Side-chain swaps in an antibody Fv against a bacterial dihydrolipoyllysine-residue acetyltransferase

The target is the dihydrolipoyllysine-residue acetyltransferase component of a bacterial pyruvate dehydrogenase complex.

Target sequence: MKVEVLLPQWGMGMSEGTITSWLKKVGDRVQEDEPLAEIEAEKATQELESPAAGTLAEILVEEGQETKVRTVIAIIETD

Starting Fv, with heavy chain (HC) and light chain (LC) each numbered sequentially: VH: DVQLQESGPGLVKPSQSLSLTCTVTGYSIIDGDKWNWIRQFPGNKLEWMGYISYSGSTSYNPSLKSRISITRDTSKNQFFLQLNSVTTEDTATYYCAILQGRFNYWGQGTLVTVSA VL: DIVLTQSPTIMSVSPGEKVTLTCSASSSISTYGLYWYQQKPGSSPKVWIYSTSKLASGVPARFSGSGSGTSYSLTISSMEAEDAASYFCLQRSSRPYTFGGGTKLELK

Folding the sequences together gives this model.
Amino acid sequence: MKVEVLLPQWGMGMSEGTITSWLKKVGDRVQEDEPLAEIEAEKATQELESPAAGTLAEILVEEGQETKVRTVIAIIETD
Amino acid sequence: DVQLQESGPGLVKPSQSLSLTCTVTGYSIIDGDKWNWIRQFPGNKLEWMGYISYSGSTSYNPSLKSRISITRDTSKNQFFLQLNSVTTEDTATYYCAILQGRFNYWGQGTLVTVSA
Amino acid sequence: DIVLTQSPTIMSVSPGEKVTLTCSASSSISTYGLYWYQQKPGSSPKVWIYSTSKLASGVPARFSGSGSGTSYSLTISSMEAEDAASYFCLQRSSRPYTFGGGTKLELK
């Protein structure tokens, strides 16, 4: 089962965020709420947490690229 | 700025249901995060009750699983706690909260007393 | 459930003293899920330290956090009057999320 990881909108003025680092690699086992990436937006850096337990199957957005909120940035394979 | 505010009756009779609303301003509850209910008993012990995620999925503390329901109304940007079959042991201050790193916001809390 | 034990329950310290508060877990938890909250009477808890060692916004640099596995601590390098409060640890690396019983830190 595939779960999409979205770049959330953490503030009213946030339209984009930049992934400054991925904290996990494709193939890594992850737990729900485990940090996957650091995201920089104008006001702060915040860790993006996994929405589900599983394996990080795909990374769709590379470090350093500005990405619109609600874009699918990774895939978690559950079950 | 994100703000959370609890509301609901402060007094509930035993065996009835406790119903609370969390109203969220400054952030849309469908744009991310997990939207938690936490309670603090007399004597200050804290208990995580459960959450509803931005996708609508729920997770509950097993100690409450047959009694608890967390729902939402996305058009009002609100989420709700229902706790069934309350006893005096459910008397506590109830908080709604976000628990994501430094983006960590709690309501002011609402005291609910369960008394005959 | 992972049980978090905080000791001591009450700690009285003089201004300028180094303070170490501990949080012990009944089984190993991941460092990303260990949080500390400060609570003063009449207020809701405030996140103080997250992911074991990261300071929340506005937290003075005299605070630090450390730990791994089952043993975690919050340290104040030099106690100040404003630091008197109750401190709770939280783990959110495993469901259900659980809080420690708290340590009340008092100024002598």

All structures and binding changes here are computed, and none has been checked by measurement.

The first design swaps HC Asp31 to Leu and LC Lys54 to Tyr, and predicted binding is far worse than that of the starting baseline. HC Asp31, in CDR-H1, forms a salt bridge with target Arg70, while LC Lys54, in CDR-L2, pairs with target Glu38 and Glu47. Neither replacement is charged, which probably explains why the variant has no reliable binding pose.

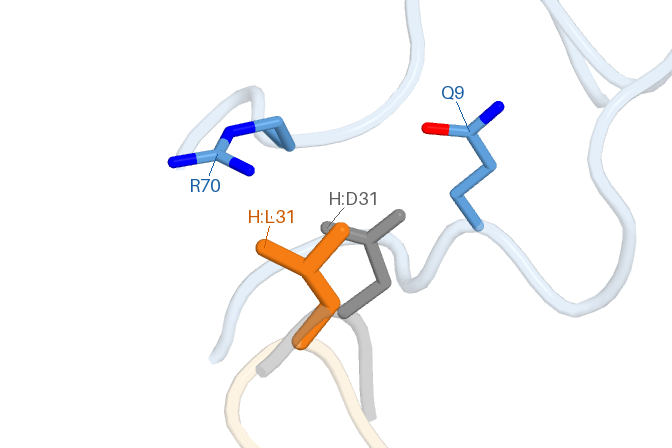
HC Asp31 to Leu near target Gln9 and Arg70, with the old side chain gray, the new one orange and target residues blue. These views use one predicted model apiece and draw its polar contacts as dashes; the description keeps to bonds found in a majority of the models.

With HC Gly32 to His and LC Arg92 to Thr, there is reason to expect much weaker binding. HC Gly32 only grazes target Pro8, but LC Arg92, in CDR-L3, bridges to target Asp33 and Glu49, which a short, neutral threonine cannot do. The complex can't be modelled convincingly, and the added histidine bulk may share the blame.

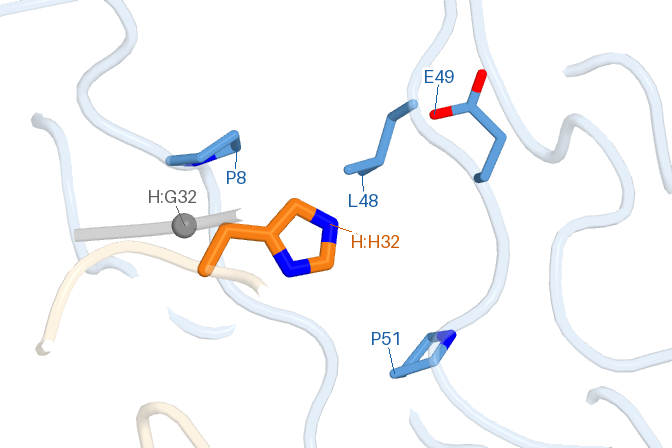
HC Gly32 to His with target Pro8, Leu48, Glu49 and Pro51.

Carrying HC Phe103 to Ile and LC Arg92 to Lys, the Fv is predicted to bind better than the baseline. In CDR-H3, the isoleucine keeps phenylalanine's contact with target Gln46 and adds target Trp10. The lysine retains the salt bridge to target Glu49 and rests against Asp33 without pairing with it. Elsewhere, HC Lys34 gains a hydrogen bond to the target Pro51 backbone and LC Tyr35 gains one to Glu49, while HC Tyr27 and HC Gln100 lose theirs to the target backbone at Gln9 and Glu47. The Fv seems to settle a little differently, though neither swap can be credited alone. Both go into the new baseline.

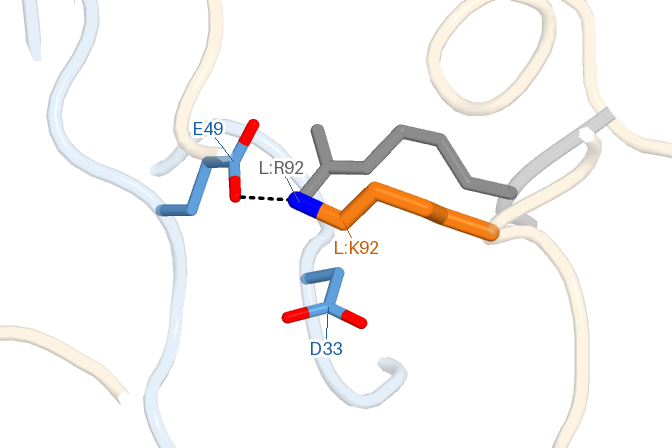
LC Arg92 to Lys with target Asp33 and Glu49.

Next come HC Gln100 to Arg and HC Ile103 back to Phe, a variant that performs worse than the baseline in the prediction. HC Gln100, in CDR-H3, lies against target Glu49 and hydrogen bonds to its backbone. Arginine reaches further, to target Trp10, Gln46 and the Glu47 backbone, but forms no salt bridge. The phenylalanine gives up Trp10, and HC Lys34 loses target Pro51, so the new contacts may come at the expense of the fit nearby.

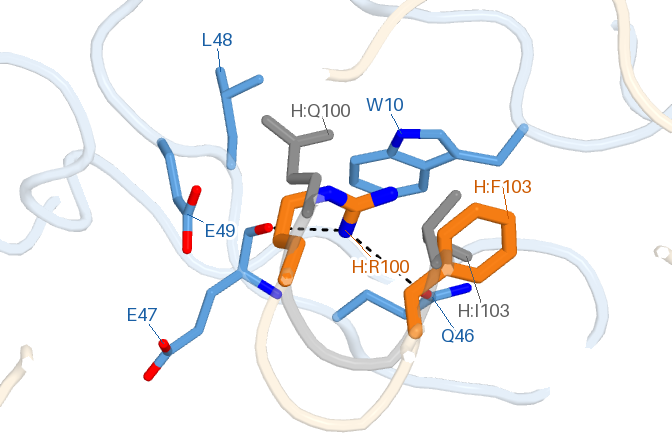
HC Gln100 to Arg and HC Ile103 to Phe with target Trp10, Gln46, Glu47 and Glu49.

With HC Lys34 to Leu and LC Tyr32 to Met, modelled binding is severely impaired. HC Lys34, in CDR-H1, bridges to target Glu32 and Asp33 and bonds to the Pro51 backbone, none of which a leucine side chain can do. LC Tyr32, in CDR-L1, spreads its ring over target Asp33, Glu34 and Pro35. No dependable pose emerges, plausibly because both swaps loosen the hold on the same acidic loop.

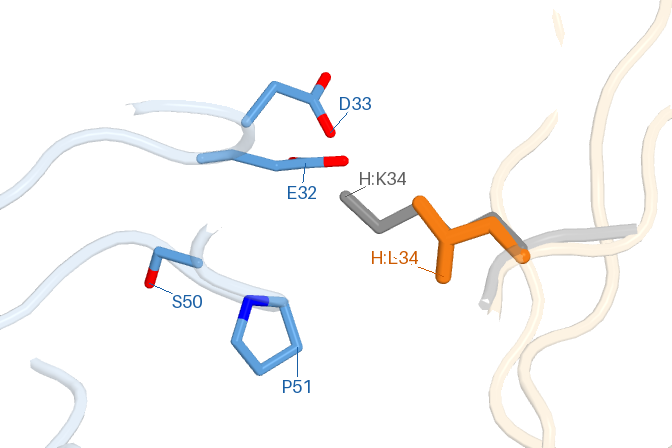
HC Lys34 to Leu, laid onto the baseline pose, with target Glu32, Asp33, Ser50 and Pro51.

Predicted binding after HC Gln100 to Arg alone is far worse than the baseline's. Glutamine sits against target Glu49, whereas the arginine variant can't be placed with confidence. Positive charge looks attractive beside a glutamate, but LC Lys92 already pairs with that one, and a longer cation may crowd the site.

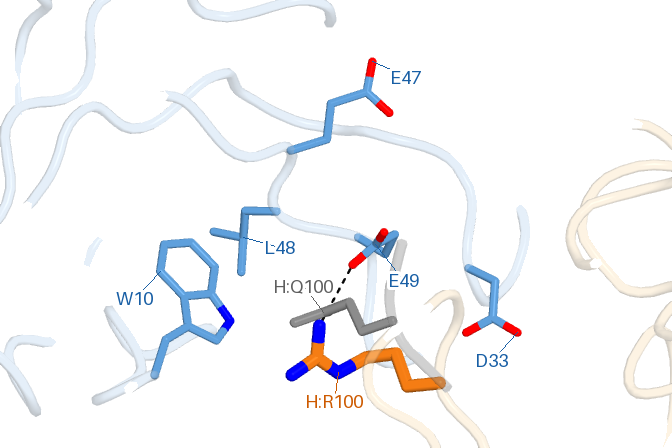
HC Gln100 to Arg with target Trp10, Asp33, Glu47 and Glu49.

Swapping HC Tyr54 to Val is expected to weaken binding greatly. This CDR-H2 tyrosine lies across target Leu6 and Pro51 and hydrogen bonds to the Glu4 backbone. Valine, apparently too short, makes no lasting contact. HC Lys34 also trades target Pro51 for closer contact with Asp33, and HC Gln100 slips off Glu49, suggesting that the tyrosine helps position its neighbours.

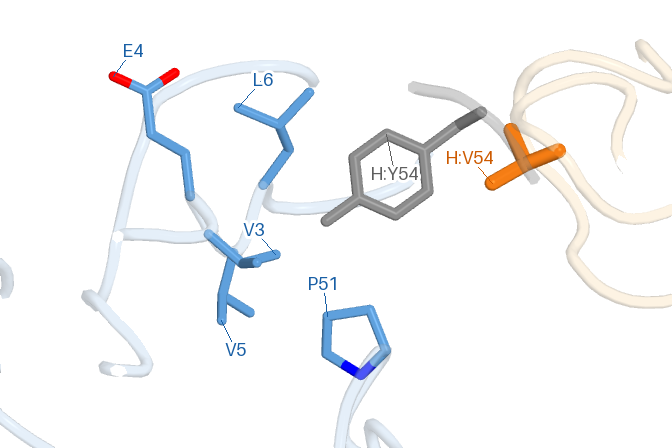
HC Tyr54 to Val with target Glu4, Leu6 and Pro51.

Carrying HC Asp31 to Arg and LC Ser51 to Asn, the Fv is predicted to bind far worse. LC Ser51, in CDR-L2, only brushes target Glu47, while HC Asp31 is the partner of target Arg70. The variant has no trustworthy pose. Turning a salt bridge into two facing positive charges is the likelier cause, although the swaps aren't separated.

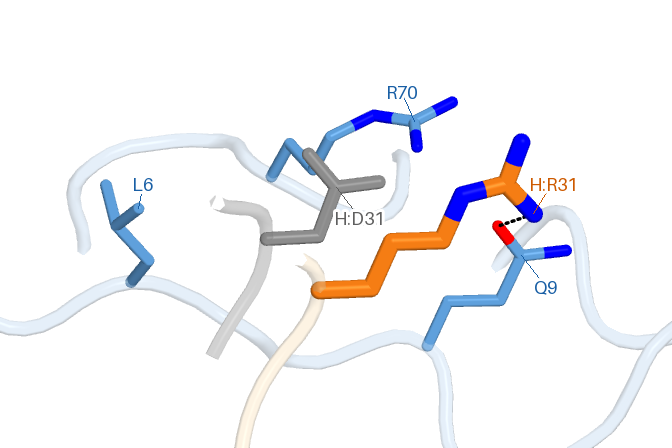
HC Asp31 to Arg with target Leu6, Gln9 and Arg70.

The design with HC Tyr27 to His and LC Tyr32 to Gln performs far below the baseline in the model. HC Tyr27, in CDR-H1, leans on target Gln9 and Trp10, and LC Tyr32 covers target Asp33 through Pro35. Both replacements offer less flat surface, but with the pose uncertain there is no telling which matters.

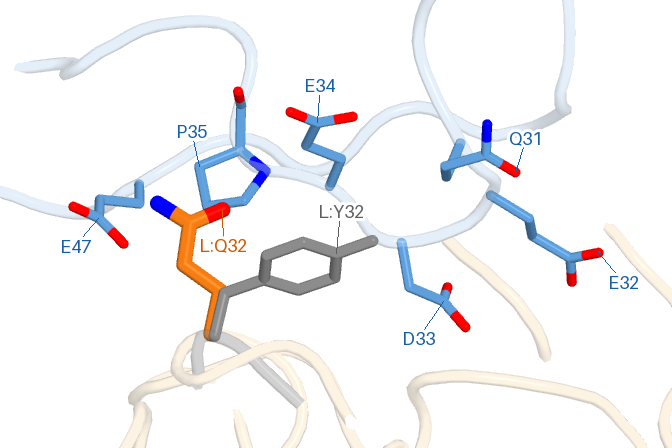
LC Tyr32 to Gln, laid onto the baseline pose, with target Asp33, Glu34 and Pro35.

With HC Tyr51 to His and HC Tyr105 to Arg, computed binding is impaired. HC Tyr51, in CDR-H2, hydrogen bonds to target Glu32, a reach the shorter histidine seems to lack. HC Tyr105, in CDR-H3, skims target Trp10, and arginine finds no stable partner there. The bond from LC Tyr35 to target Glu49 also disappears. The baseline stays.

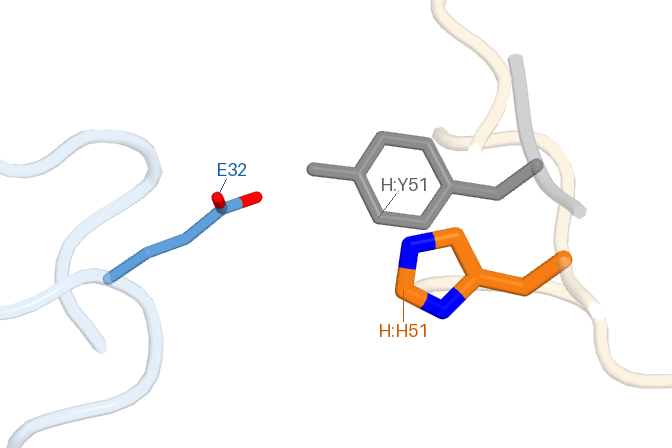
HC Tyr51 to His with target Glu32.

After HC Tyr51 to Arg and LC Tyr35 to Trp, predicted binding is worse than the baseline's. The arginine forms salt bridges with target Glu32 and Asp33, but HC Lys34 loses its own to Glu32, so the two cations may be competing. In CDR-L1, tryptophan lacks the tyrosine hydroxyl and drops the hydrogen bond to target Glu49. A new salt bridge can simply displace an old one.

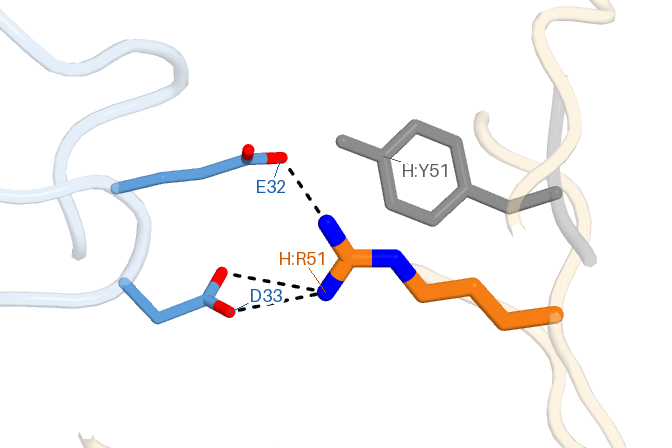
HC Tyr51 to Arg with target Glu32 and Asp33.

Combining HC Gly32 to Glu with LC Tyr97 to His gives reason to expect much weaker binding. Where glycine hardly meets the target, glutamate contacts Leu6 and Pro8 and bonds to the Leu6 backbone. LC Tyr97, in CDR-L3, hydrogen bonds to target Glu32 and Asp33, and histidine keeps neither bond. That loss may outweigh the gains, or placing a charge against nonpolar residues may itself be costly.

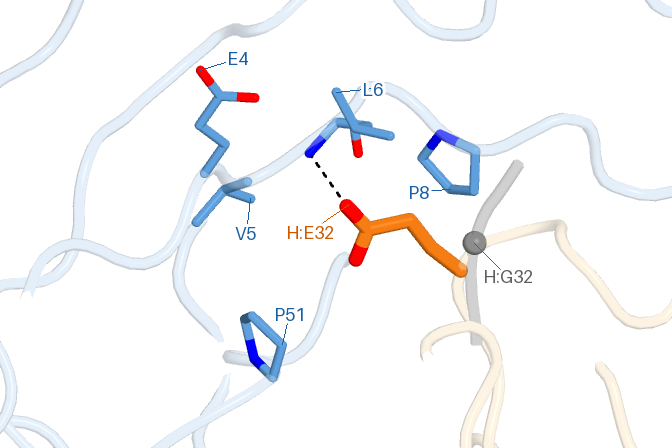
HC Gly32 to Glu with target Leu6 and Pro8.

Carrying HC Tyr54 to Phe, the Fv binds far worse than the baseline in the prediction. Only the hydroxyl is removed, yet no credible pose remains. Taken with the valine result, this suggests that covering target Leu6 and Pro51 is not enough, and that the hydrogen bond to the Glu4 backbone matters.

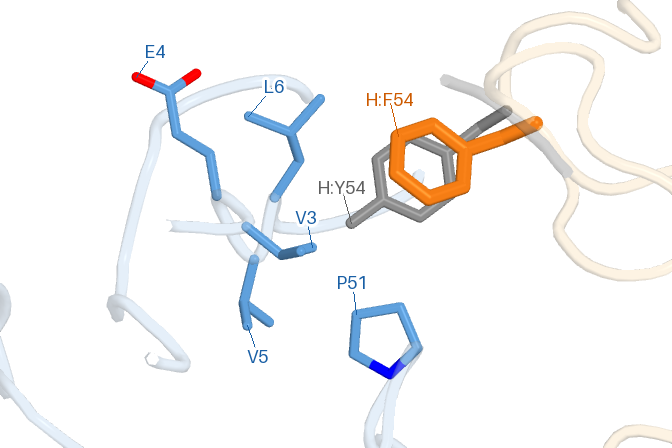
HC Tyr54 to Phe with target Glu4, Leu6 and Pro51.

The HC Tyr27 to Lys variant is predicted to perform better than the baseline. Tyrosine rests against target Gln9 and Trp10. Lysine lets go of Trp10, keeps Gln9 and restores a hydrogen bond to its backbone, while HC Tyr105 gains one to the Trp10 backbone. A slim, flexible donor seems to suit the exposed backbone of this loop, and no salt bridge is involved. This design becomes the baseline.

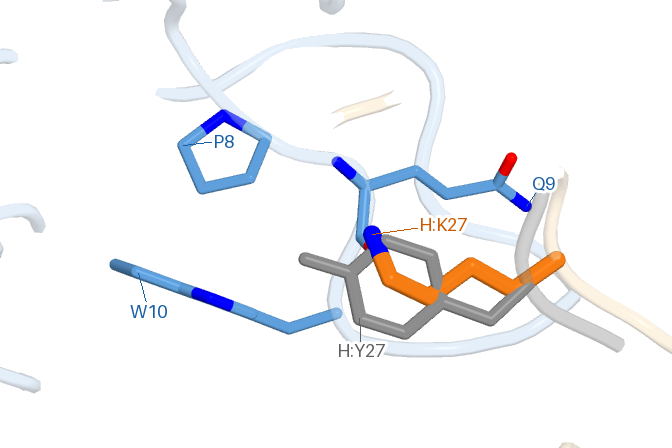
HC Tyr27 to Lys with target Pro8, Gln9 and Trp10.

With HC Gln100 to Arg and LC Tyr32 to Phe, modelled binding is badly impaired. In this baseline, HC Gln100 bonds through its backbone to target Gln46. Arginine instead reaches target Trp10 and the Glu47 backbone. The phenylalanine keeps the tyrosine's contacts and adds target Gln31, but HC Lys27, Asp31 and Lys34 all lose close contacts. Given its earlier showing alone, the arginine is the main suspect.

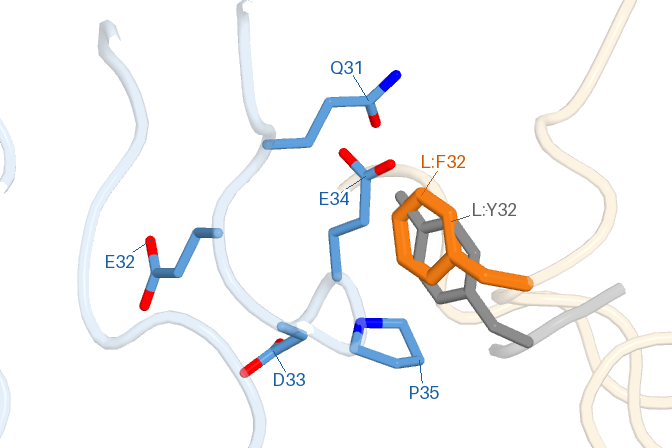
LC Tyr32 to Phe with target Gln31, Asp33, Glu34 and Pro35.

Predicted binding after HC Gln100 to Arg and LC Ser30 to Glu is far worse than the baseline's. LC position 30, in CDR-L1, stays clear of the target either way. The arginine touches target Trp10 and Glu49 but loses the Gln46 hydrogen bond. Extra negative charge facing an acidic target may also hurt, as the contacts hardly explain so large a drop.

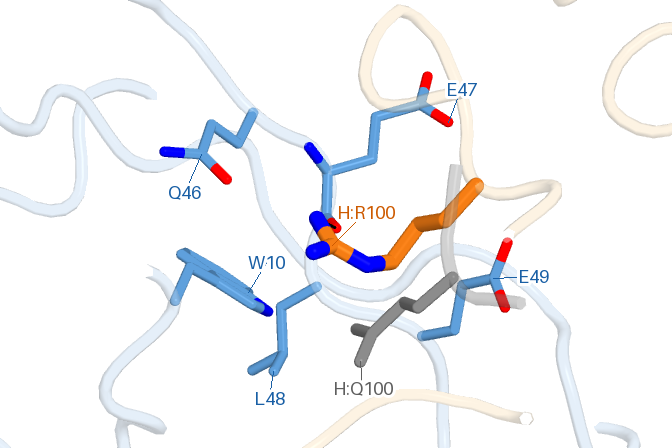
HC Gln100 to Arg with target Trp10, Gln46 and Glu49.

Pairing HC Gln100 to Arg with HC Ile103 to Phe on the current baseline is expected to weaken binding greatly. The original residues hold target Trp10, Gln46 and Glu49 between them, and the variant has no well-defined pose. Two larger side chains may be more than this part of CDR-H3 can comfortably fit.

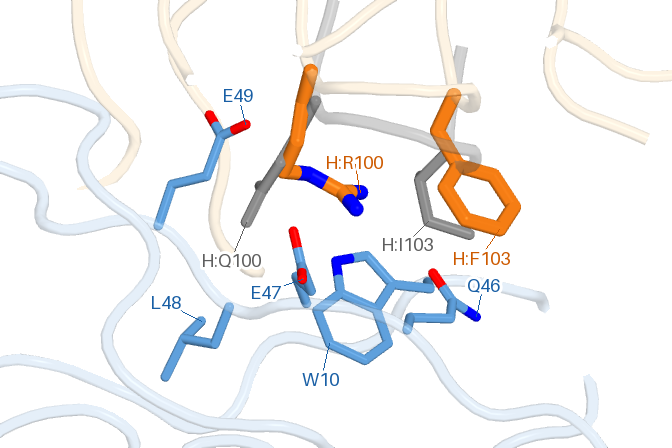
HC Gln100 to Arg and HC Ile103 to Phe with target Trp10, Gln46, Glu47 and Glu49.

Carrying HC Asp33 to Leu, the Fv is predicted to bind worse than the baseline. This CDR-H1 aspartate only skirts target Pro8, Gln9 and Trp10, while leucine sits firmly against Pro8. The contacts don't explain the decline, though the aspartate may help shape its own loop.

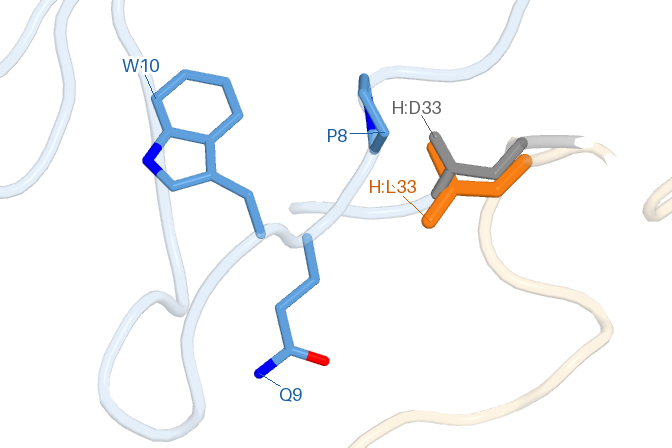
HC Asp33 to Leu with target Pro8, Gln9 and Trp10.

The best design overall therefore carries HC Tyr27 to Lys, HC Phe103 to Ile and LC Arg92 to Lys. It is predicted to bind far better than the starting Fv, with moderate confidence in the modelled interface.

Final sequence: VH: DVQLQESGPGLVKPSQSLSLTCTVTGKSIIDGDKWNWIRQFPGNKLEWMGYISYSGSTSYNPSLKSRISITRDTSKNQFFLQLNSVTTEDTATYYCAILQGRINYWGQGTLVTVSA VL: DIVLTQSPTIMSVSPGEKVTLTCSASSSISTYGLYWYQQKPGSSPKVWIYSTSKLASGVPARFSGSGSGTSYSLTISSMEAEDAASYFCLQKSSRPYTFGGGTKLELK

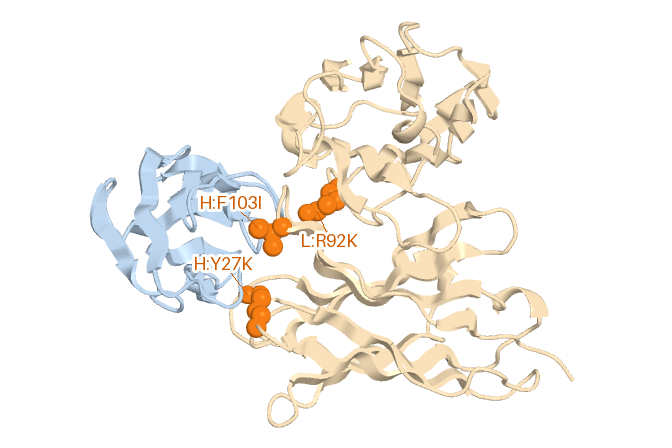
The final complex, with the target pale blue, the Fv pale orange and side chains that differ from the start as orange spheres.

Against this target, the predictions favor meeting the acidic patch of Glu32, Asp33, Glu47 and Glu49 with cations at HC Lys34, LC Lys54, LC Lys92 and LC Arg95, supported by hydrogen bonds from HC Tyr51, LC Tyr35 and LC Tyr97. Target Arg70 calls for the opposite charge, at HC Asp31, and target Pro35 for a ring such as LC Tyr32. Much of this, like the compact HC Ile103 against target Trp10 and Gln46, is inferred from contacts and paired swaps.

Single swaps give firmer support for tyrosine at HC 54, hydroxyl included, lysine at HC 27 to reach the target Gln9 backbone, glutamine at HC 100 and aspartate at HC 33. The predictions argue against arginine at HC 100 and, less directly, against enlarging HC Gly32, shortening the hydrogen-bonding tyrosines or adding cations where the target's acidic residues already have partners.